The starting design was an antibody Fv set against the IprA winged helix-turn-helix domain-containing protein from Gammaproteobacteria.

Target sequence: MTSLLAYHTSYMVYRDDLVLQQRTYSVIRNQLLEMMLLSEETRQRVSILEYIQDRTLLSRSSILNVLSALKKGGYIAFARGGYLQNIVSLPEKF

Starting design: VH: QVQLLQSGAELVRPGASVTLSCKASGYSSDLIVDHWVKQTPVRGLDWIGAFYEIFENEASNQKVKGRAILTADKSSSTAYMELRSLTSEDSAVYYCTREEIIGPVDVWGTGTTVTVSS VL: DVLMTQTPLSLPVSLGGQASISCRSSQSLLDSDGDLELEWYLQKPGQSPKLLIYKGSNRASGVPDRFSGSGSGTDFTLKISRVETEDLGVYYCFQDLFLPYTFGGGTKLEIK

Modelled complex:
Amino acid sequence: MTSLLAYHTSYMVYRDDLVLQQRTYSVIRNQLLEMMLLSEETRQRVSILEYIQDRTLLSRSSILNVLSALKKGGYIAFARGGYLQNIVSLPEKF
Amino acid sequence: QVQLLQSGAELVRPGASVTLSCKASGYSSDLIVDHWVKQTPVRGLDWIGAFYEIFENEASNQKVKGRAILTADKSSSTAYMELRSLTSEDSAVYYCTREEIIGPVDVWGTGTTVTVSS
Amino acid sequence: DVLMTQTPLSLPVSLGGQASISCRSSQSLLDSDGDLELEWYLQKPGQSPKLLIYKGSNRASGVPDRFSGSGSGTDFTLKISRVETEDLGVYYCFQDLFLPYTFGGGTKLEIK
Repeated sequence: MTSLLAYHTSYMVYRDDLVLQQRTYSVIRNQLLEMMLLSEETRQRVSILEYIQDRTLLSRSSILNVLSALKKGGYIAFARGGYLQNIVSLPEKF
Repeated sequence: QVQLLQSGAELVRPGASVTLSCKASGYSSDLIVDHWVKQTPVRGLDWIGAFYEIFENEASNQKVKGRAILTADKSSSTAYMELRSLTSEDSAVYYCTREEIIGPVDVWGTGTTVTVSS
Repeated sequence: DVLMTQTPLSLPVSLGGQASISCRSSQSLLDSDGDLELEWYLQKPGQSPKLLIYKGSNRASGVPDRFSGSGSGTDFTLKISRVETEDLGVYYCFQDLFLPYTFGGGTKLEIK
């Protein structure tokens, strides 16, 4: 009972943070999908942060928080030199 | 508390290269951005570039395009800036700063004086 | 590049007086979350710069409440009430919304 209630309370706090992050995530997700339409040669010449920040007006911290979570979760991979190499999968909601 | 220890003063000839280092000590997180800032009396502070350690990628000011190479070595907690093809206009104090995106730490090193003289 | 224009270049004040420093950007610094991506730094003589204000109006840890930042998309002000000797130095505004990131030219605060 208490473990389930504590879990539910933690989930609700996590859900609120995730909802706020969902708007940012959706914007970043669209940018990542758009980048994968570029050739690999073109992606190698594009800083992922610069690409997203210039096109979205998101803060650096907002972008890095989402990208870090996606990388740590194994959803995206970066090649040597820091360009977007691969999208393994992108959830529609984060 | 994080501290940034920068390498010592450099006296170099025009056309040479210099590599500046910036070693972090103390607690540090995963999400690190290493910035480099130039200071002269005339221009004040001028952002040179940043290295985003999680992506192993840099962004730099167009003014130093192709001459500045930013890297970091996570095993030694040290950031590096190599500045090539030096001219007298590169004589300045160079600061490193560390931004930890998770956790509001904005820490500056003590600066490295670079003097370029013929 | 976003041009950051600070005025005045030099600001003499009396101890205990009030100082007001202006910074203007050539583009709006309002991000998509509604935050202003504008910082204020103080560099005291012989020291490295230190963060005072982030996101336009938030005081960094340990910064006294006599420092206040305000502004709108392109016009920003740093106010210092009851100026003390430890407030002397050069103040810089900084934007980090658009690459390359840019500083203002600085404002030297000095005692009359």

All structures here were modeled, so every effect on binding is a prediction, not a measurement. Residues are numbered sequentially along each chain, not by an antibody scheme.

The heavy chain lay along a target helix, with its L31, Y52, F55 and I101 gathered around target L64. The light chain met the loop around target L57. Between these patches, target R60 formed salt bridges with heavy-chain E99 and light-chain D96. This design was the first baseline, and each variant was compared with the baseline of the moment.

## Variant 1: heavy-chain 99

The edit was E to H at heavy-chain position 99, where the glutamate paired with target R60. The variant ranked lower and was dropped. It could not be placed reliably, but a mostly neutral histidine was probably a poorer partner for arginine.

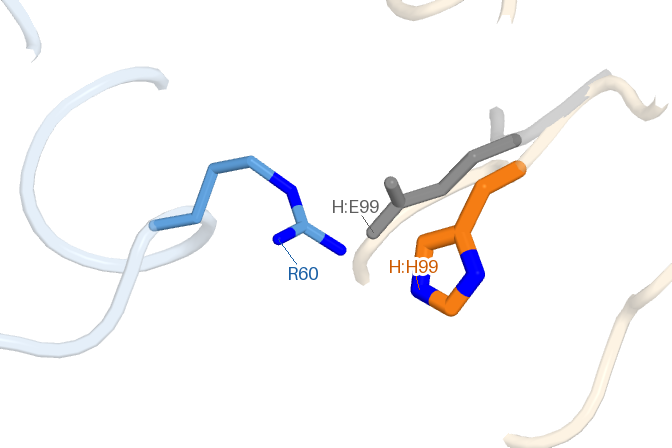
Heavy-chain E to H at position 99, overlaid on the earlier pose near target R60, with the old side chain gray, the new orange and the target blue. These views use one predicted model apiece and draw its polar contacts as dashes; a bond that most other predictions lack is treated as absent in the text.

## Variant 2: heavy-chain 102

I to R at heavy-chain position 102 replaced a residue that grazed target N65. Predicted affinity was higher, and this became the baseline. The arginine also only brushed N65, while heavy-chain N57 gained a hydrogen bond to the target G82 backbone. These contacts did not clearly explain the gain.

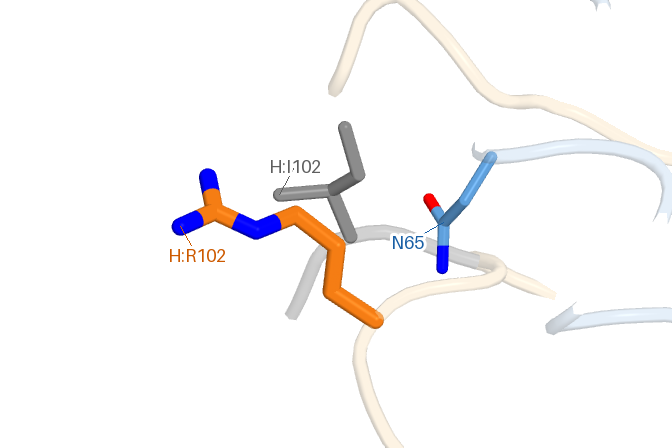
Heavy-chain I to R at position 102, beside target N65.

## Variant 3: light-chain 96, 97 and 101

Three light-chain edits came together: D to A at position 96, L to Y at 97 and Y to T at 101. All three old residues hydrogen-bonded to target Q53. D96 and Y101 also held target R60, and L97 rested against target L57.

The combination was predicted to be damaging and was discarded. No dependable pose emerged. Losing polar partners for R60 was a plausible cause, though no single edit could be blamed.

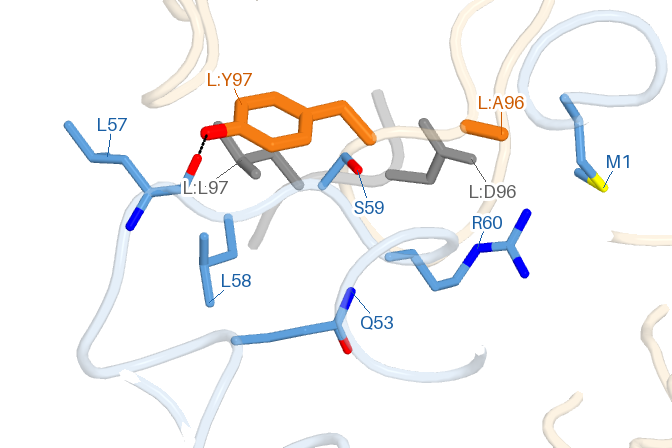
Light-chain D to A at position 96 and L to Y at 97, near target Q53, L57 and R60.

## Variant 4: light-chain 96

D to N at light-chain position 96 changed the aspartate paired with target R60 into its amide. This variant ranked far lower and was not kept. Its placement was uncertain, but since asparagine is about the same size, the negative charge probably mattered in this baseline.

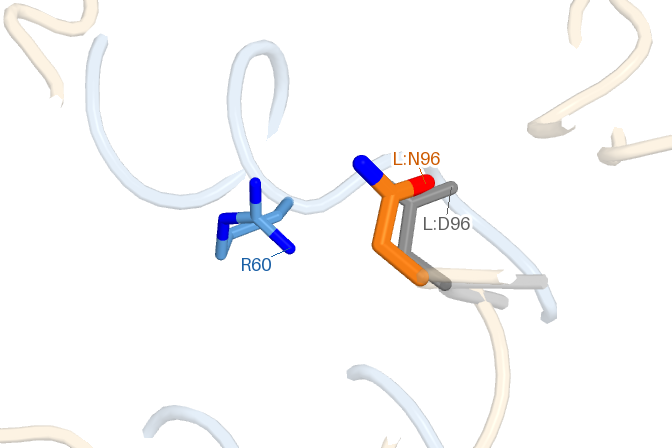
Light-chain D to N at position 96, beside target R60.

## Variant 5: heavy-chain 57, light-chain 31 and 33

N to E at heavy-chain position 57 accompanied D to E at light-chain position 31 and D to A at light-chain 33. N57 had hydrogen-bonded to the target G82 backbone, D31 had skimmed target L57 and S59, and D33 had hydrogen-bonded to target S62.

The set was expected to enhance affinity, and all three edits entered the baseline. The pose shifted. Heavy-chain E57 hydrogen-bonded to target S47 and lay against G81. Light-chain E31 met target L58 and hydrogen-bonded to the backbone and side chain of S59, while light-chain A33 made only glancing contacts. Heavy-chain E99 and light-chain D96 both let go of target R60. The glutamates' longer reach may have favored this arrangement, but the gain belonged to the set.

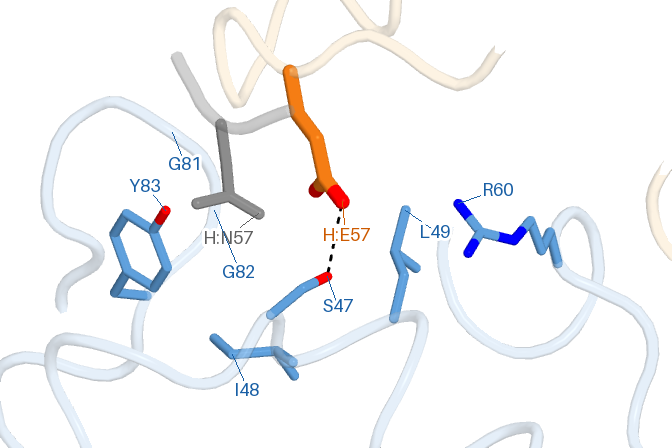
Heavy-chain N to E at position 57, near target S47, G81 and G82.

## Variant 6: heavy-chain 56, light-chain 96 and 98

The edits were E to D at heavy-chain position 56, D to I at light-chain 96 and F to H at light-chain 98. E56 had formed a salt bridge with target R80, D96 now only grazed target S59, and F98 leaned on target L57.

Predicted affinity was far lower, and the baseline stood. Without a reliable pose, a shortened reach toward R80 and poorer nonpolar contact with L57 remained only possible causes.

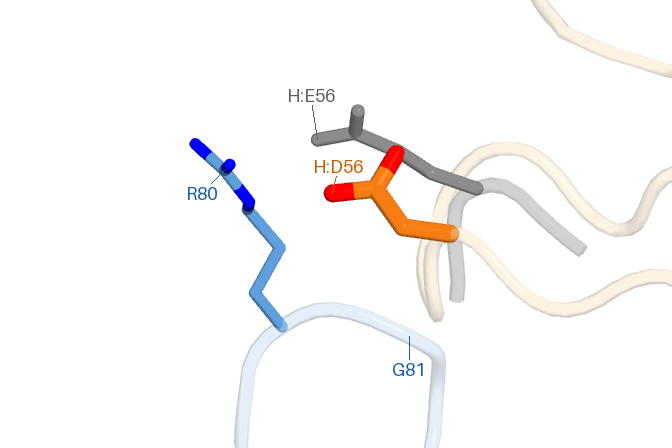
Heavy-chain E to D at position 56, near target R80 and G81.

## Variant 7: light-chain 37

E to M at light-chain position 37 altered a side chain lying against target S59. The edit was predicted to be advantageous and was carried forward. Methionine kept that contact, although heavy-chain E99 lost a hydrogen bond to target S61. A flexible, uncharged side chain may have been less costly to shield from water than a carboxylate.

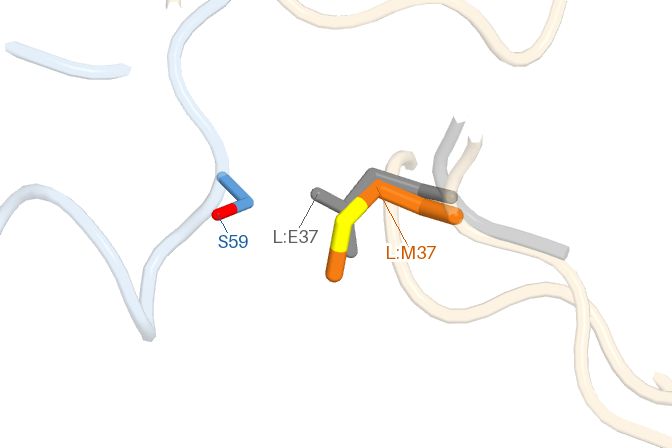
Light-chain E to M at position 37, beside target S59.

## Variant 8: light-chain 32

Next came S to L at light-chain position 32. The serine nestled against target L57 and L58, hydrogen-bonding to the L57 backbone through both its own backbone and its hydroxyl.

The variant ranked lower, so serine stayed. Leucine preserved the bond between backbones and reached target V27, but the added nonpolar contact apparently did not repay the missing hydroxyl bond.

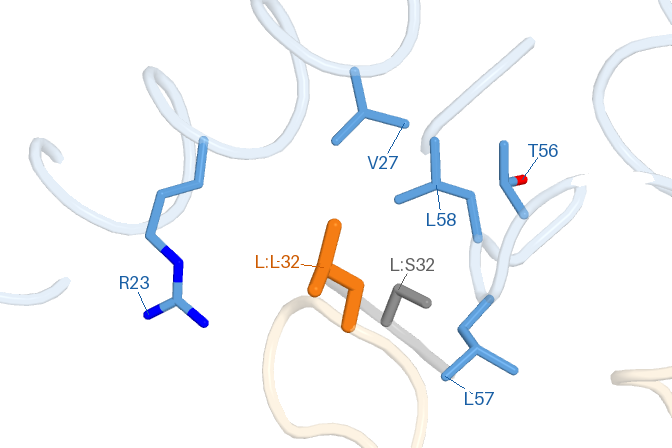
Light-chain S to L at position 32, near target V27, L57 and L58.

## Variant 9: light-chain 37

M to I at light-chain position 37 revisited the contact with target S59. It was expected to reduce affinity, and methionine was retained. Isoleucine still touched S59, and heavy-chain E99 regained its bond to target S61, so the contacts offered no clear explanation. Branching near the backbone may have fitted less well.

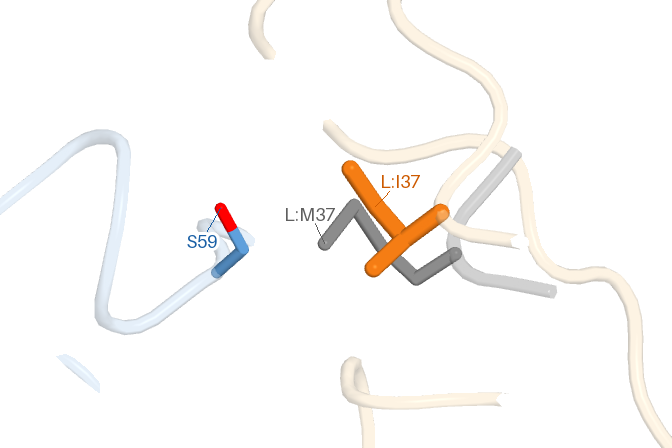
Light-chain M to I at position 37, beside target S59.

## Variant 10: heavy-chain 33 and 55, light-chain 32

This variant combined V to D at heavy-chain position 33, F to L at heavy-chain 55 and S to L at light-chain 32. V33 had brushed target L64, F55 had sat among target L49, L64, L67 and F78, and S32 had held the target L57 backbone.

It ranked far lower and was set aside. Heavy-chain D33 and E99 both gained salt bridges to target R60, but the aromatic ring and serine hydroxyl were gone, and heavy-chain R102 approached the similarly charged target K72. Together these costs probably outweighed the new ion pairs.

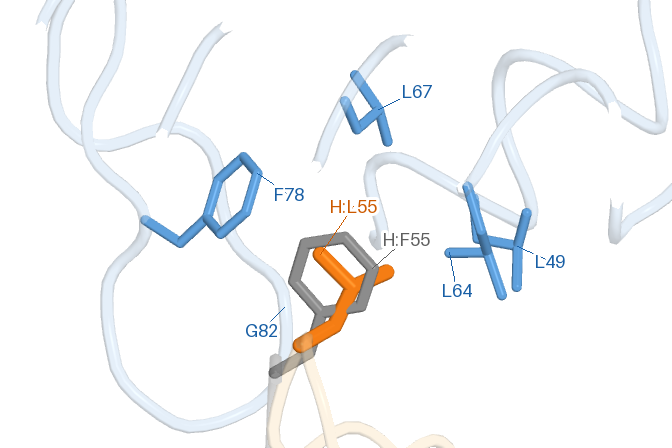
Heavy-chain F to L at position 55, among target L49, L64, L67 and F78.

## Variant 11: heavy-chain 55

F to L at heavy-chain position 55 was then made alone. Besides occupying the nonpolar cluster, F55 had formed backbone hydrogen bonds with target G81 and G82.

Predicted affinity was far lower, and phenylalanine remained. Leucine touched target I48, L64, L67 and F78 but lost L49 and both glycine bonds. The neighboring heavy-chain E56 also lost its salt bridge to target R80. The broad ring likely filled this patch in a way the smaller leucine could not.

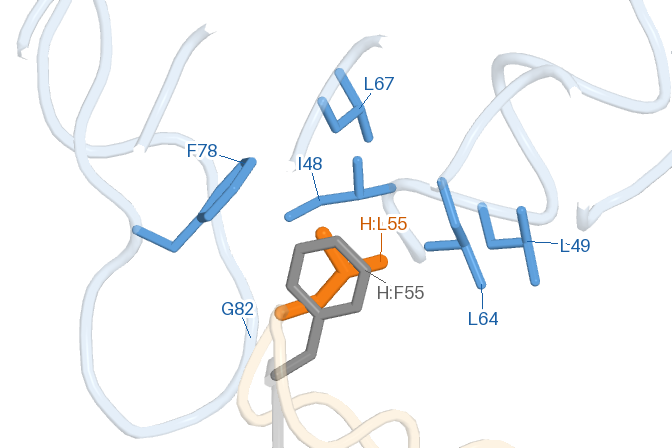
Heavy-chain F to L at position 55, near target I48, L49, L64, L67 and F78.

## Variant 12: light-chain 31

E to D at light-chain position 31 restored the starting residue where glutamate hydrogen-bonded to target S59 and S62. The reversal was predicted to be severely damaging and was not adopted. Aspartate held S59 but not S62, and light-chain L97 lost its contacts with target Q53 and S59. With charge unchanged, glutamate's extra methylene probably supplied the reach this pose needed.

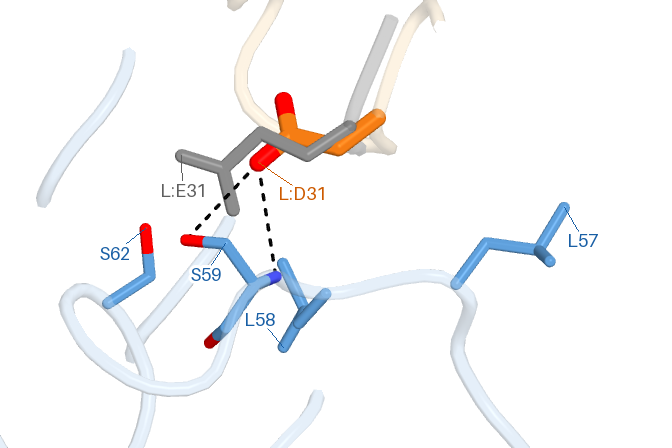
Light-chain E to D at position 31, near target S59 and S62.

## Variant 13: light-chain 32

S to H at light-chain position 32 again replaced the hydroxyl bonded to the target L57 backbone. The variant ranked far lower, leaving the baseline unchanged. Histidine kept the bond between backbones and reached target Q22 but, like leucine, lacked the side-chain bond. The site seemed to prefer a small hydrogen-bond donor.

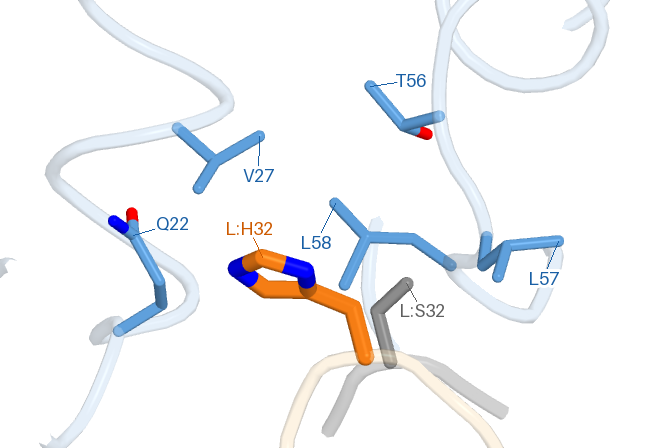
Light-chain S to H at position 32, near target Q22, L57 and L58.

## Variant 14: heavy-chain 55, light-chain 32 and 97

F to L at heavy-chain position 55 and S to L at light-chain 32 were joined by L to M at light-chain 97. F55 had occupied the nonpolar cluster, S32 had held target L57, and L97 had touched target S59 while bonding through its backbone to target Q53.

The trio was expected to reduce affinity sharply and was dropped. Light-chain M97 contacted target L57 and S59. Heavy-chain L55 kept both glycine bonds this time but lost target L67, and light-chain L32 again lacked the hydroxyl bond. Both leucine edits had ranked lower alone, making them the likely causes.

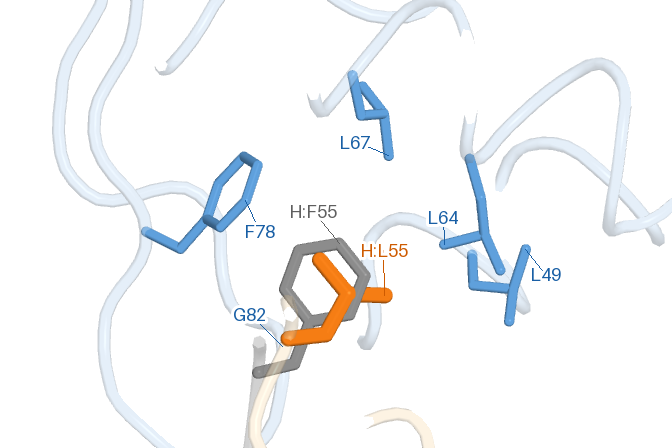
Heavy-chain F to L at position 55, near target L49, L64, L67, F78 and G82.

## Variant 15: light-chain 97

Made alone, L to M at light-chain position 97 changed the residue touching target Q53 and S59. It was predicted to be tolerated, ranking about level, and the baseline kept leucine. Methionine held both contacts and added target L57 and L58, while light-chain F98 lost L57 and light-chain S32 lost L58. Gains and losses may have canceled.

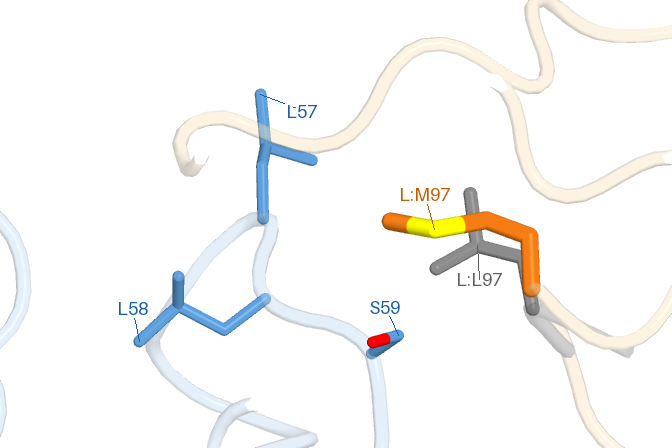
Light-chain L to M at position 97, near target L57, L58 and S59.

## Variant 16: heavy-chain 54

I to L at heavy-chain position 54 replaced a residue resting on target S68 and K71. Predicted affinity was essentially unchanged, and isoleucine stayed. Leucine traded K71 for target F78, and heavy-chain R102 gained a hydrogen bond to S68. This site apparently accommodated either isomer.

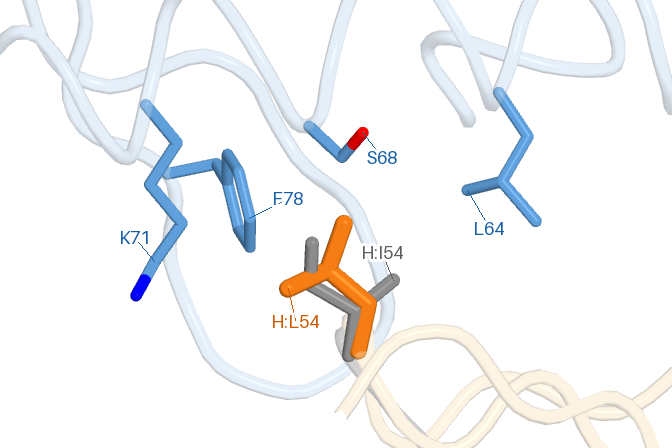
Heavy-chain I to L at position 54, near target S68, K71 and F78.

## The resulting design

The best design was variant 7: VH: QVQLLQSGAELVRPGASVTLSCKASGYSSDLIVDHWVKQTPVRGLDWIGAFYEIFEEEASNQKVKGRAILTADKSSSTAYMELRSLTSEDSAVYYCTREEIRGPVDVWGTGTTVTVSS VL: DVLMTQTPLSLPVSLGGQASISCRSSQSLLESAGDLMLEWYLQKPGQSPKLLIYKGSNRASGVPDRFSGSGSGTDFTLKISRVETEDLGVYYCFQDLFLPYTFGGGTKLEIK

It carried heavy-chain E57 and R102 and light-chain E31, A33 and M37. It ranked far higher than the start, and its interface was modeled with moderate confidence.

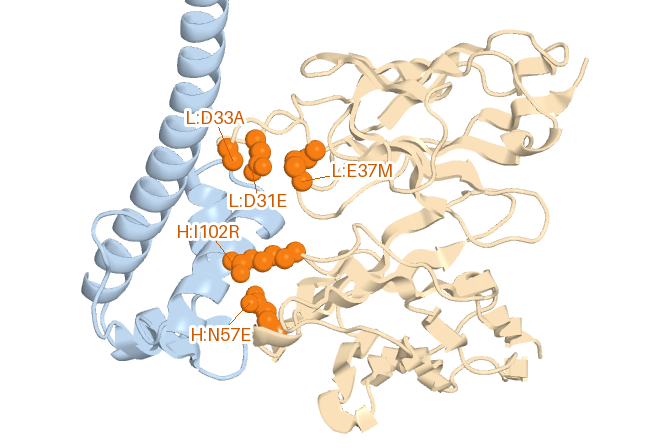
The whole final complex, target pale blue and binder pale orange, with side chains that differ from the start as orange spheres.

The predictions favored an aromatic ring at heavy-chain 55, seated among target L49, L64, L67 and F78. They also favored closely fitted polar groups along the target stretch from L57 to S62: a long glutamate at light-chain 31 and a small serine at light-chain 32. Against target S59, methionine at light-chain 37 was preferred to glutamate or isoleucine. Heavy-chain E56, E57 and R102 supplied polar partners for target R80, S47 and N65 respectively, although the two glutamates were never varied alone.

Heavy-chain 54 and light-chain 97 accepted similar nonpolar residues. The predictions argued against replacing the ring with leucine, shortening light-chain E31, enlarging light-chain S32, or removing an acid while it paired with target R60. Salt bridges to R60 were not enough by themselves, however: the best design had none, and several variants that regained one ranked far lower.